The target is an ATP-grasp domain-containing protein from Acetobacter peroxydans.

Target sequence: MSAKGRSEILLERFLEGTLFSLETLGDGRALHAVGGFDVALSPLPHFVELSARWNGPVGRQYRDAAVAQIRQFGIGLGACHSEFIATADGPVLVEINYRSLGDGDEFLLDRLTHGNWFSAILDLHLGHALAEVIPRCTTTSTAETIYLAADTSGYLRDAPPSFVENKEDNGAVWCWYQALRHSGEHIEITHSNKDYVGALHLIASHETQLERARRDCLDRVRFSLSPAALDAGDCRKSG

Starting nanobody, numbered sequentially along the chain: QVQLQESGGGLVQAGGSLRLSCAASGNTFSTDTMGWYRQAPGKEREFVAAIYYDGVARYADSVKGRFTISRDNAKNTVYLQMNSLKPEDTAVYYCASLVGWYWGQGTQVTVSS

In silico complex, binder last:
Amino acid sequence: MSAKGRSEILLERFLEGTLFSLETLGDGRALHAVGGFDVALSPLPHFVELSARWNGPVGRQYRDAAVAQIRQFGIGLGACHSEFIATADGPVLVEINYRSLGDGDEFLLDRLTHGNWFSAILDLHLGHALAEVIPRCTTTSTAETIYLAADTSGYLRDAPPSFVENKEDNGAVWCWYQALRHSGEHIEITHSNKDYVGALHLIASHETQLERARRDCLDRVRFSLSPAALDAGDCRKSG
Amino acid sequence: QVQLQESGGGLVQAGGSLRLSCAASGNTFSTDTMGWYRQAPGKEREFVAAIYYDGVARYADSVKGRFTISRDNAKNTVYLQMNSLKPEDTAVYYCASLVGWYWGQGTQVTVSS
Repeated sequence: MSAKGRSEILLERFLEGTLFSLETLGDGRALHAVGGFDVALSPLPHFVELSARWNGPVGRQYRDAAVAQIRQFGIGLGACHSEFIATADGPVLVEINYRSLGDGDEFLLDRLTHGNWFSAILDLHLGHALAEVIPRCTTTSTAETIYLAADTSGYLRDAPPSFVENKEDNGAVWCWYQALRHSGEHIEITHSNKDYVGALHLIASHETQLERARRDCLDRVRFSLSPAALDAGDCRKSG
Repeated sequence: QVQLQESGGGLVQAGGSLRLSCAASGNTFSTDTMGWYRQAPGKEREFVAAIYYDGVARYADSVKGRFTISRDNAKNTVYLQMNSLKPEDTAVYYCASLVGWYWGQGTQVTVSS
């Protein structure tokens, strides 16, 4: 059996499909899908995550089939984060983690569940039935995370600081920009999430509000990279 | 997708009994966990009882010993036997599928003193 041949086949399917996650809760016996993220990746060859959309169309389409695969693999206690590739033949499980998602999205999910994500996980570990816990973890809002990544090595310029805002009176739009790097820092490209400059998290009641918030907030989080450090003498020379 | 239909609600005097039924269609009922929830006017929906695919049951403290949840996989039906009913049990009772979080339309239970 050739491990190299299997790795090549999996890579080809990865390249042809859309990545999505499911976020599930279990009490060791029953399983509930809270939702999941549709993930957009950078182009070949590196596949760095660029954005994650809560309850996007790909995850919704394949939810039942993906849940069935998680059940067959095993129902855990507490949170489970699973990653799938959506293919023409259905979802293909790539990774399953019997833990909450990370990289800041756990805080987005906690806000989406009205502050109940972490407490629900705790209660499941304390022996509460899944049916008792689920009502606190339903979500109705739209949401996404957009990762801002450096695409070249260099010195970071004009990186915005972190901010949190509530917009719009009736439709409550929440924006959280998390600065991961500061102006003046040198970034050495690794083609991984270590290249992130910041993460923009958005919650809105409706899709159209989310789209407007995305455009407005992206205009505020622009940055650039320069090959030379910001020294007074160096800045006065051409390029 | 799962379609759920509750029945068996009505008006009953305190101390009386009712049996609610929930017919499920479409999905994989025999592998799903089913639950009953209730919502009184002006209150949040609350957990009442759940039954796992293998027949193991869990109950809210407020109904333990008085209510019994059961399932008949051949008929794709879940039951809630409610005994020793109290006025505080008055609510709309909902059947739910836990996997996909699908709901029925609900059935009214009213317990008079």

Every structure and binding effect described here is computed rather than measured.

## Trial 1: T31I and Y52F

Changing the nanobody by T31I in CDR1 and Y52F in CDR2 gives a large predicted loss, with no reliable pose. T31 only grazes target R71, whereas Y52 hydrogen-bonds to target D27 and rests against D27, R29 and A30. Phenylalanine lacks the hydroxyl, a plausible cause, though T31I may contribute. The starting design remains the incumbent, the best so far.

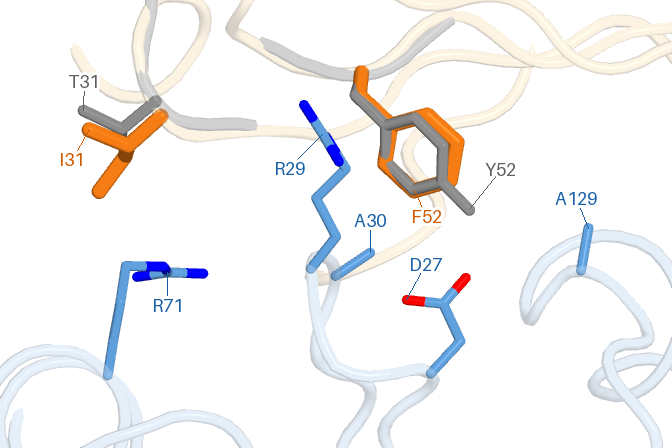
T31I and Y52F overlaid on the starting pose, with old side chains gray, new ones orange, and target D27, R29, A30 and R71 blue. These views use one predicted model apiece and draw its polar contacts as dashes; the description keeps to bonds found in a majority of the models.

## Trial 2: T31E and V99H

For T31E with V99H in CDR3, the predicted effect is positive, and both enter the incumbent. V99 makes only glancing contacts, but H99 lies against target V67 and hydrogen-bonds to target R71. E31 finds no lasting partner, so the larger, polar side chain at 99 is the likelier contributor.

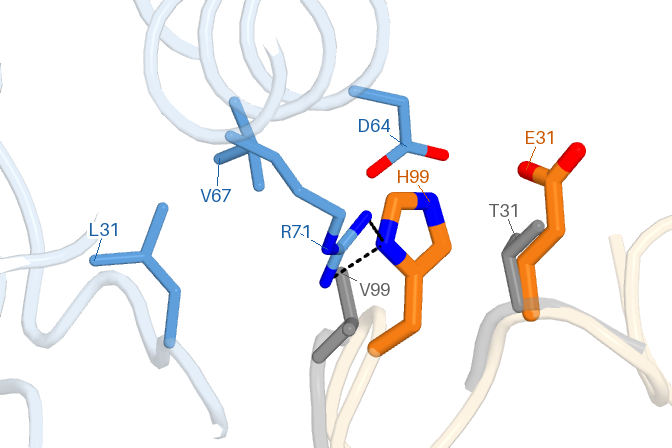
V99H and T31E with target L31, D64, V67 and R71.

## Trial 3: L98D and G100M

The CDR3 changes L98D and G100M bring a predicted loss and are dropped. L98 sits against target L130, A131 and I134 and makes a backbone hydrogen bond to H32. D98 trades these for a salt bridge with target R71, probably poor compensation for the hydrophobic contact. Position 100 stays marginal, and binder W101 loses target H32.

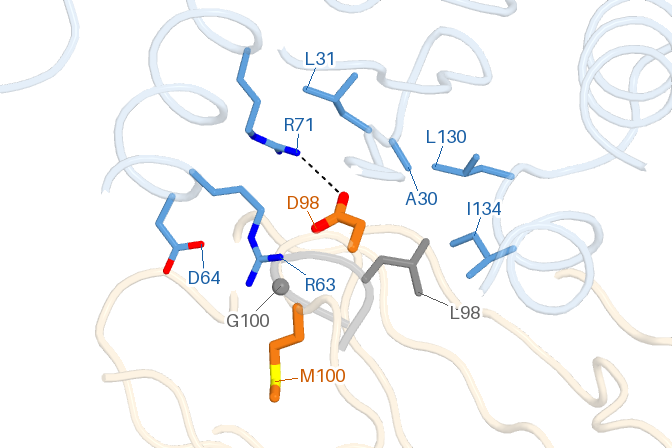
L98D and G100M with target R63, D64, R71, L130 and I134.

## Trial 4: Y52F and G100A

Pairing Y52F with G100A has a strongly negative predicted effect, so the incumbent stands. The variant cannot be placed with confidence. G100 merely brushes target R63 and D64, which again puts suspicion on removing the hydroxyl that bonds to target D27, although alanine could also restrict the CDR3 backbone.

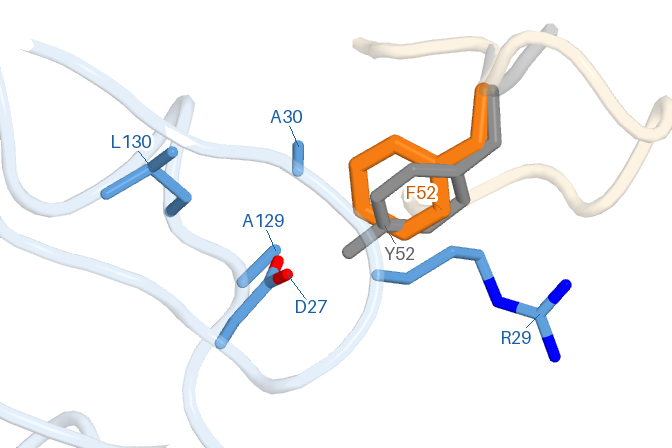
Y52F overlaid on the incumbent's pose, with target D27, R29 and A30.

## Trial 5: Y52F and R58F

Y52F and R58F, both in CDR2, produce a large predicted loss and are discarded. No dependable pose emerges. Phenylalanine side chains can supply neither the hydrogen bond from Y52 to target D27 nor that from R58 to the backbone of target G127, and either absence could matter.

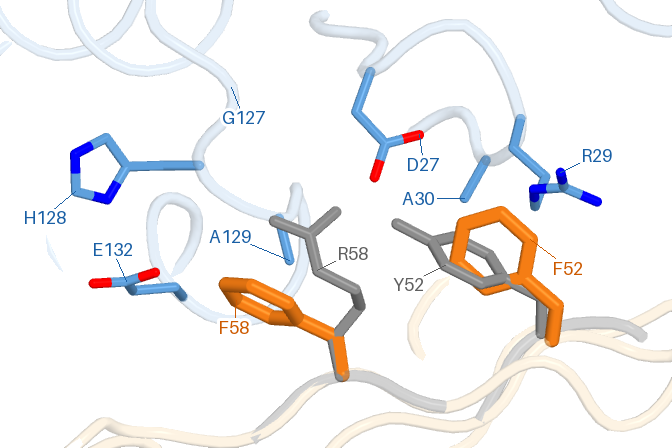
Y52F and R58F overlaid on the incumbent's pose, with target D27, R29, G127 and A129.

## Trial 6: A50S, V56D, H99Q and Y102I

Together, A50S and V56D in CDR2 and H99Q and Y102I in CDR3 yield a predicted gain, and all carry forward. Where V56 simply touches target R29, D56 forms a salt bridge with it. This charge pairing may explain the gain, but no change is isolated.

Q99 leans on target R71, replacing the histidine's hydrogen bond and V67 contact. Position 50 stays peripheral, and 102 gives up a faint contact with target D64. Binder R58 loses its bond to target G127 and now sits near the similarly charged target R29.

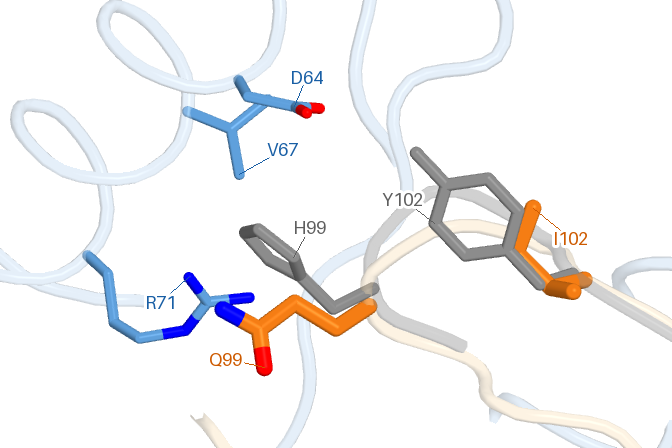
H99Q and Y102I with target D64, V67 and R71.

## Trial 7: Y53K and R58I

The predicted effect of Y53K and R58I in CDR2 is positive, making this variant the incumbent. I58 keeps the contact with target A129 without putting a positive charge beside target R29, which probably relieves repulsion. Position 53 has no stable contact before or after. Elsewhere, binder D56 settles against R29 and binder E31 gains contact and a backbone hydrogen bond with target R71, while binder Y37 and W101 lose target P135 and H32, respectively.

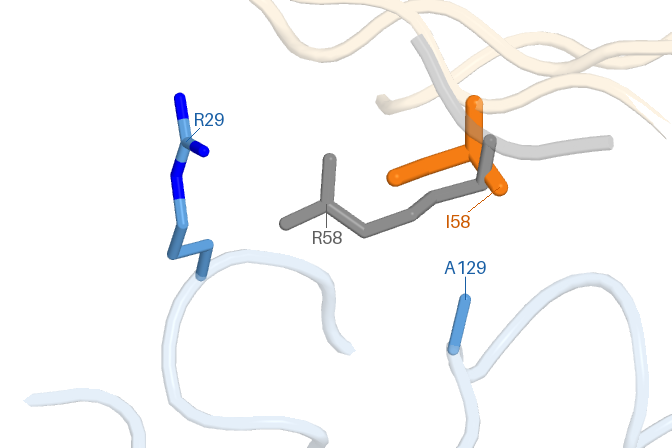
R58I with target R29 and A129.

## Trial 8: E31L, Y52A, D56Y and I58V

Combining E31L, Y52A, D56Y and I58V leads to a large predicted loss, and none is kept. The pose is uncertain, so only the old contacts offer clues. Alanine removes the ring and hydroxyl facing target D27, and Y56 cannot form a salt bridge with target R29. The changes beside target R71 and A129 may add to the cost.

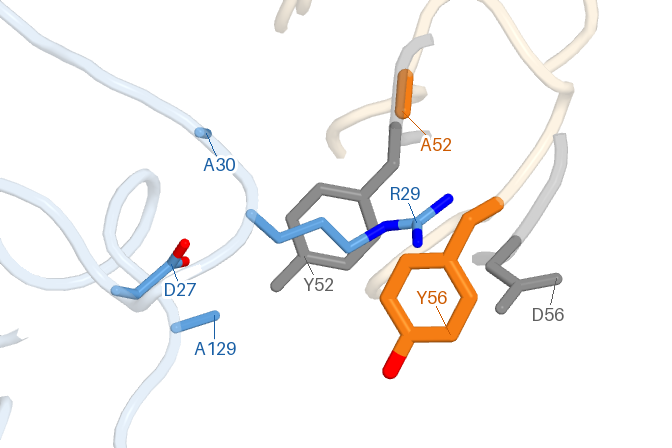
Y52A and D56Y with target D27, R29, A30 and A129.

## Trial 9: Y52F and Q99N

With Y52F and Q99N, the predicted effect is strongly negative, and the incumbent holds. F52 still meets target R29 and A30 but loses D27, consistent with a role for the hydroxyl. In the incumbent, Q99 makes backbone hydrogen bonds to target H32 and A33, touches V67 and hydrogen-bonds to R71. The shorter N99 retains only the R71 bond, so both changes plausibly hurt.

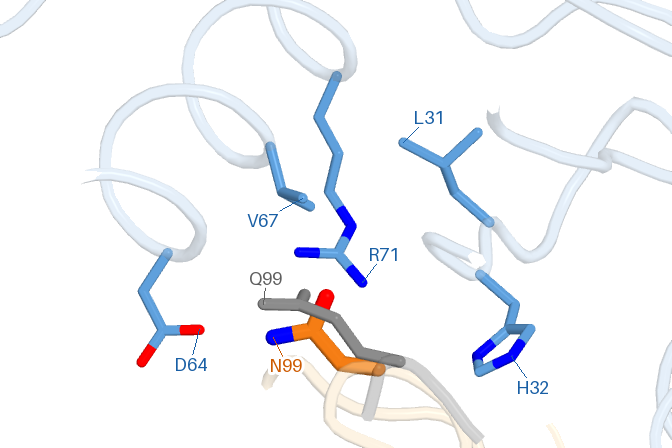
Q99N with target L31, H32, D64, V67 and R71.

## Trial 10: T33S and I58L

T33S in CDR1 and I58L leave predicted binding essentially unchanged and are not adopted. The contacts of T33 with target A30 and of I58 with target A129 both become faint. These small nonpolar contacts appear to tolerate conservative changes.

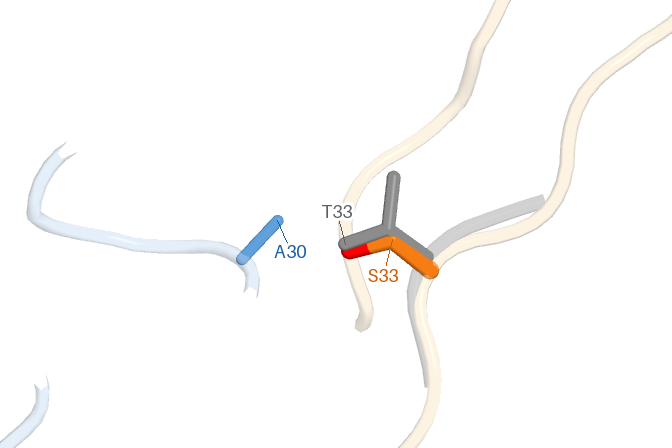
T33S with target A30.

## Trial 11: E31S and L98Y

E31S with L98Y results in a large predicted loss, leaving the incumbent in place. S31 preserves the contacts with target R71. Y98 keeps target H32, A131 and I134 but loses L130, and binder F47, Y52 and I58 lose packing against target E132, D27 and A129, respectively. Binder T28 newly reaches target D64. The bulkier ring may shift the whole nanobody.

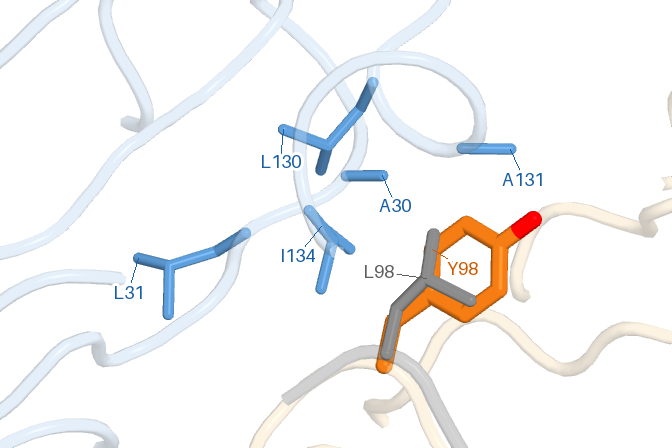
L98Y with target A30, L31, L130, A131 and I134.

## Trial 12: Y52Q and Q99V

For Y52Q plus Q99V, the predicted effect is sharply negative, and neither is retained. The complex has no trustworthy pose. Glutamine at 52 can hydrogen-bond but probably cannot match tyrosine's reach and flat surface, while valine at 99 has no polar group for target R71.

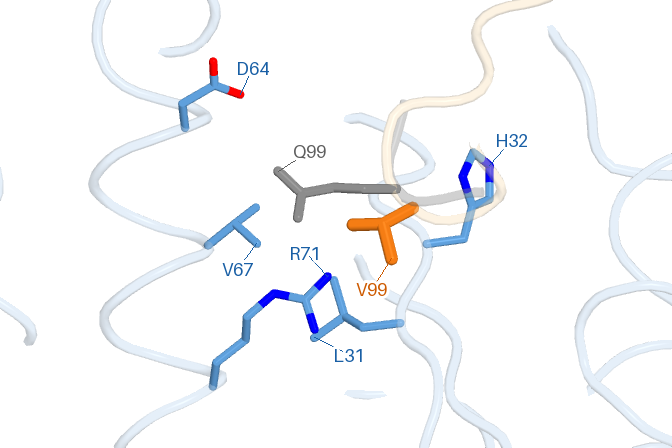
Q99V overlaid on the incumbent's pose, with target H32, V67 and R71.

## Trial 13: Y52E and I58L

Y52E and I58L incur a large predicted loss and are set aside. E52 touches target R29 but loses A30 and D27, whose negative charge may repel it. L58 only skims target A129. Since I58L is tolerated alongside T33S in trial 10, Y52E is the likely cause.

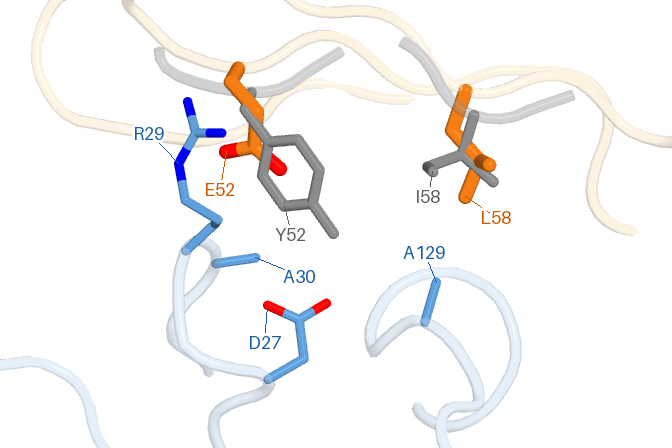
Y52E and I58L with target D27, R29, A30 and A129.

## Trial 14: Y52P and W101L

When Y52P accompanies W101L in CDR3, the predicted loss is large, and the incumbent stays. No convincing placement is found. Proline lacks tyrosine's aromatic ring and hydroxyl and may distort CDR2. Leucine offers less surface than tryptophan to cover target I134, P135 and T138. Their effects cannot be separated.

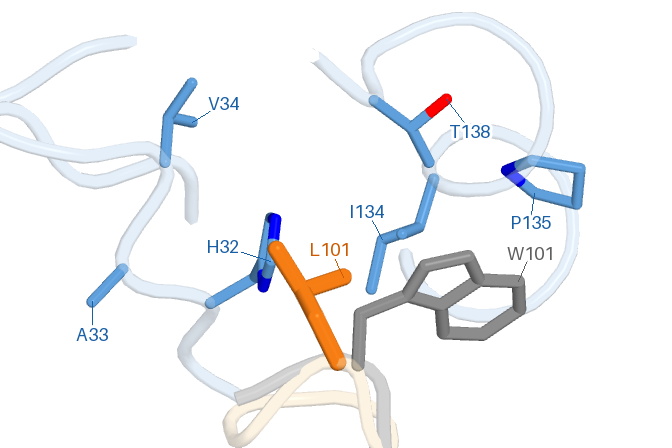
W101L overlaid on the incumbent's pose, with target I134, P135 and T138.

## Trial 15: Y52D and L98R

Y52D and L98R have a strongly negative predicted effect and are not carried forward. With the pose unresolved, the explanation is tentative: D52 would put a negative charge near target D27, and R98 would bring a charge to the hydrophobic patch of target L130, A131 and I134.

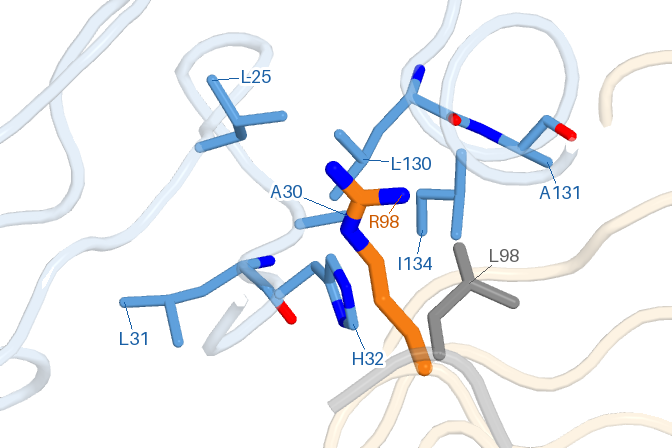
L98R overlaid on the incumbent's pose, with target H32, L130, A131 and I134.

## The final design

The best design overall comes from trial 7. It carries T31E, A50S, Y53K, V56D, R58I, V99Q and Y102I, for a large predicted gain over the start, and its interface is modelled with confidence.

Final sequence: QVQLQESGGGLVQAGGSLRLSCAASGNTFSEDTMGWYRQAPGKEREFVASIYKDGDAIYADSVKGRFTISRDNAKNTVYLQMNSLKPEDTAVYYCASLQGWIWGQGTQVTVSS

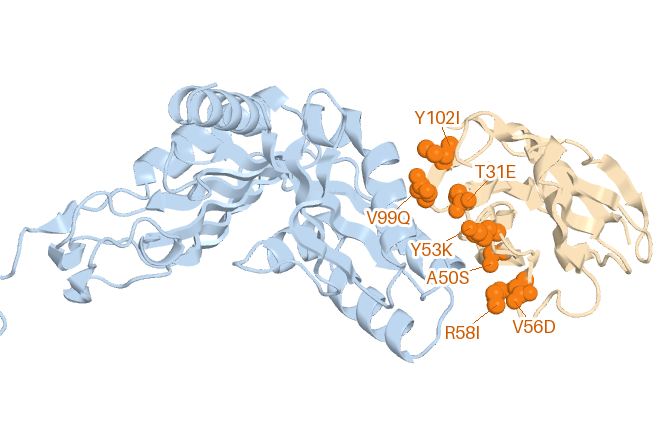
The final complex, with the target pale blue, the binder pale orange and side chains that differ from the start as orange spheres.

## What this target wants

At the target's D27–A30 loop, the predictions favor tyrosine at binder position 52, offering both a ring and a hydrogen bond to D27. Every variant replacing it shows a large predicted loss, though always alongside other changes. Nearby, they favor aspartates at 54 and 56 to pair with target R29, and an aliphatic residue at 58 against target A129.

In CDR3, the favored design has leucine at 98 on target L130, A131 and I134, and tryptophan at 101 over I134, P135 and T138. Position 99 appears to suit a polar side chain able to reach both target V67 and R71, such as glutamine or histidine. Framework residues Y37 and F47, never varied, add aromatic contacts around target A131, and binder E31 bonds to target R71 through its backbone.

The predictions argue against replacing Y52, even with phenylalanine, against charged or bulky aromatic residues at 98 and, more tentatively, against positive charge close to target R29.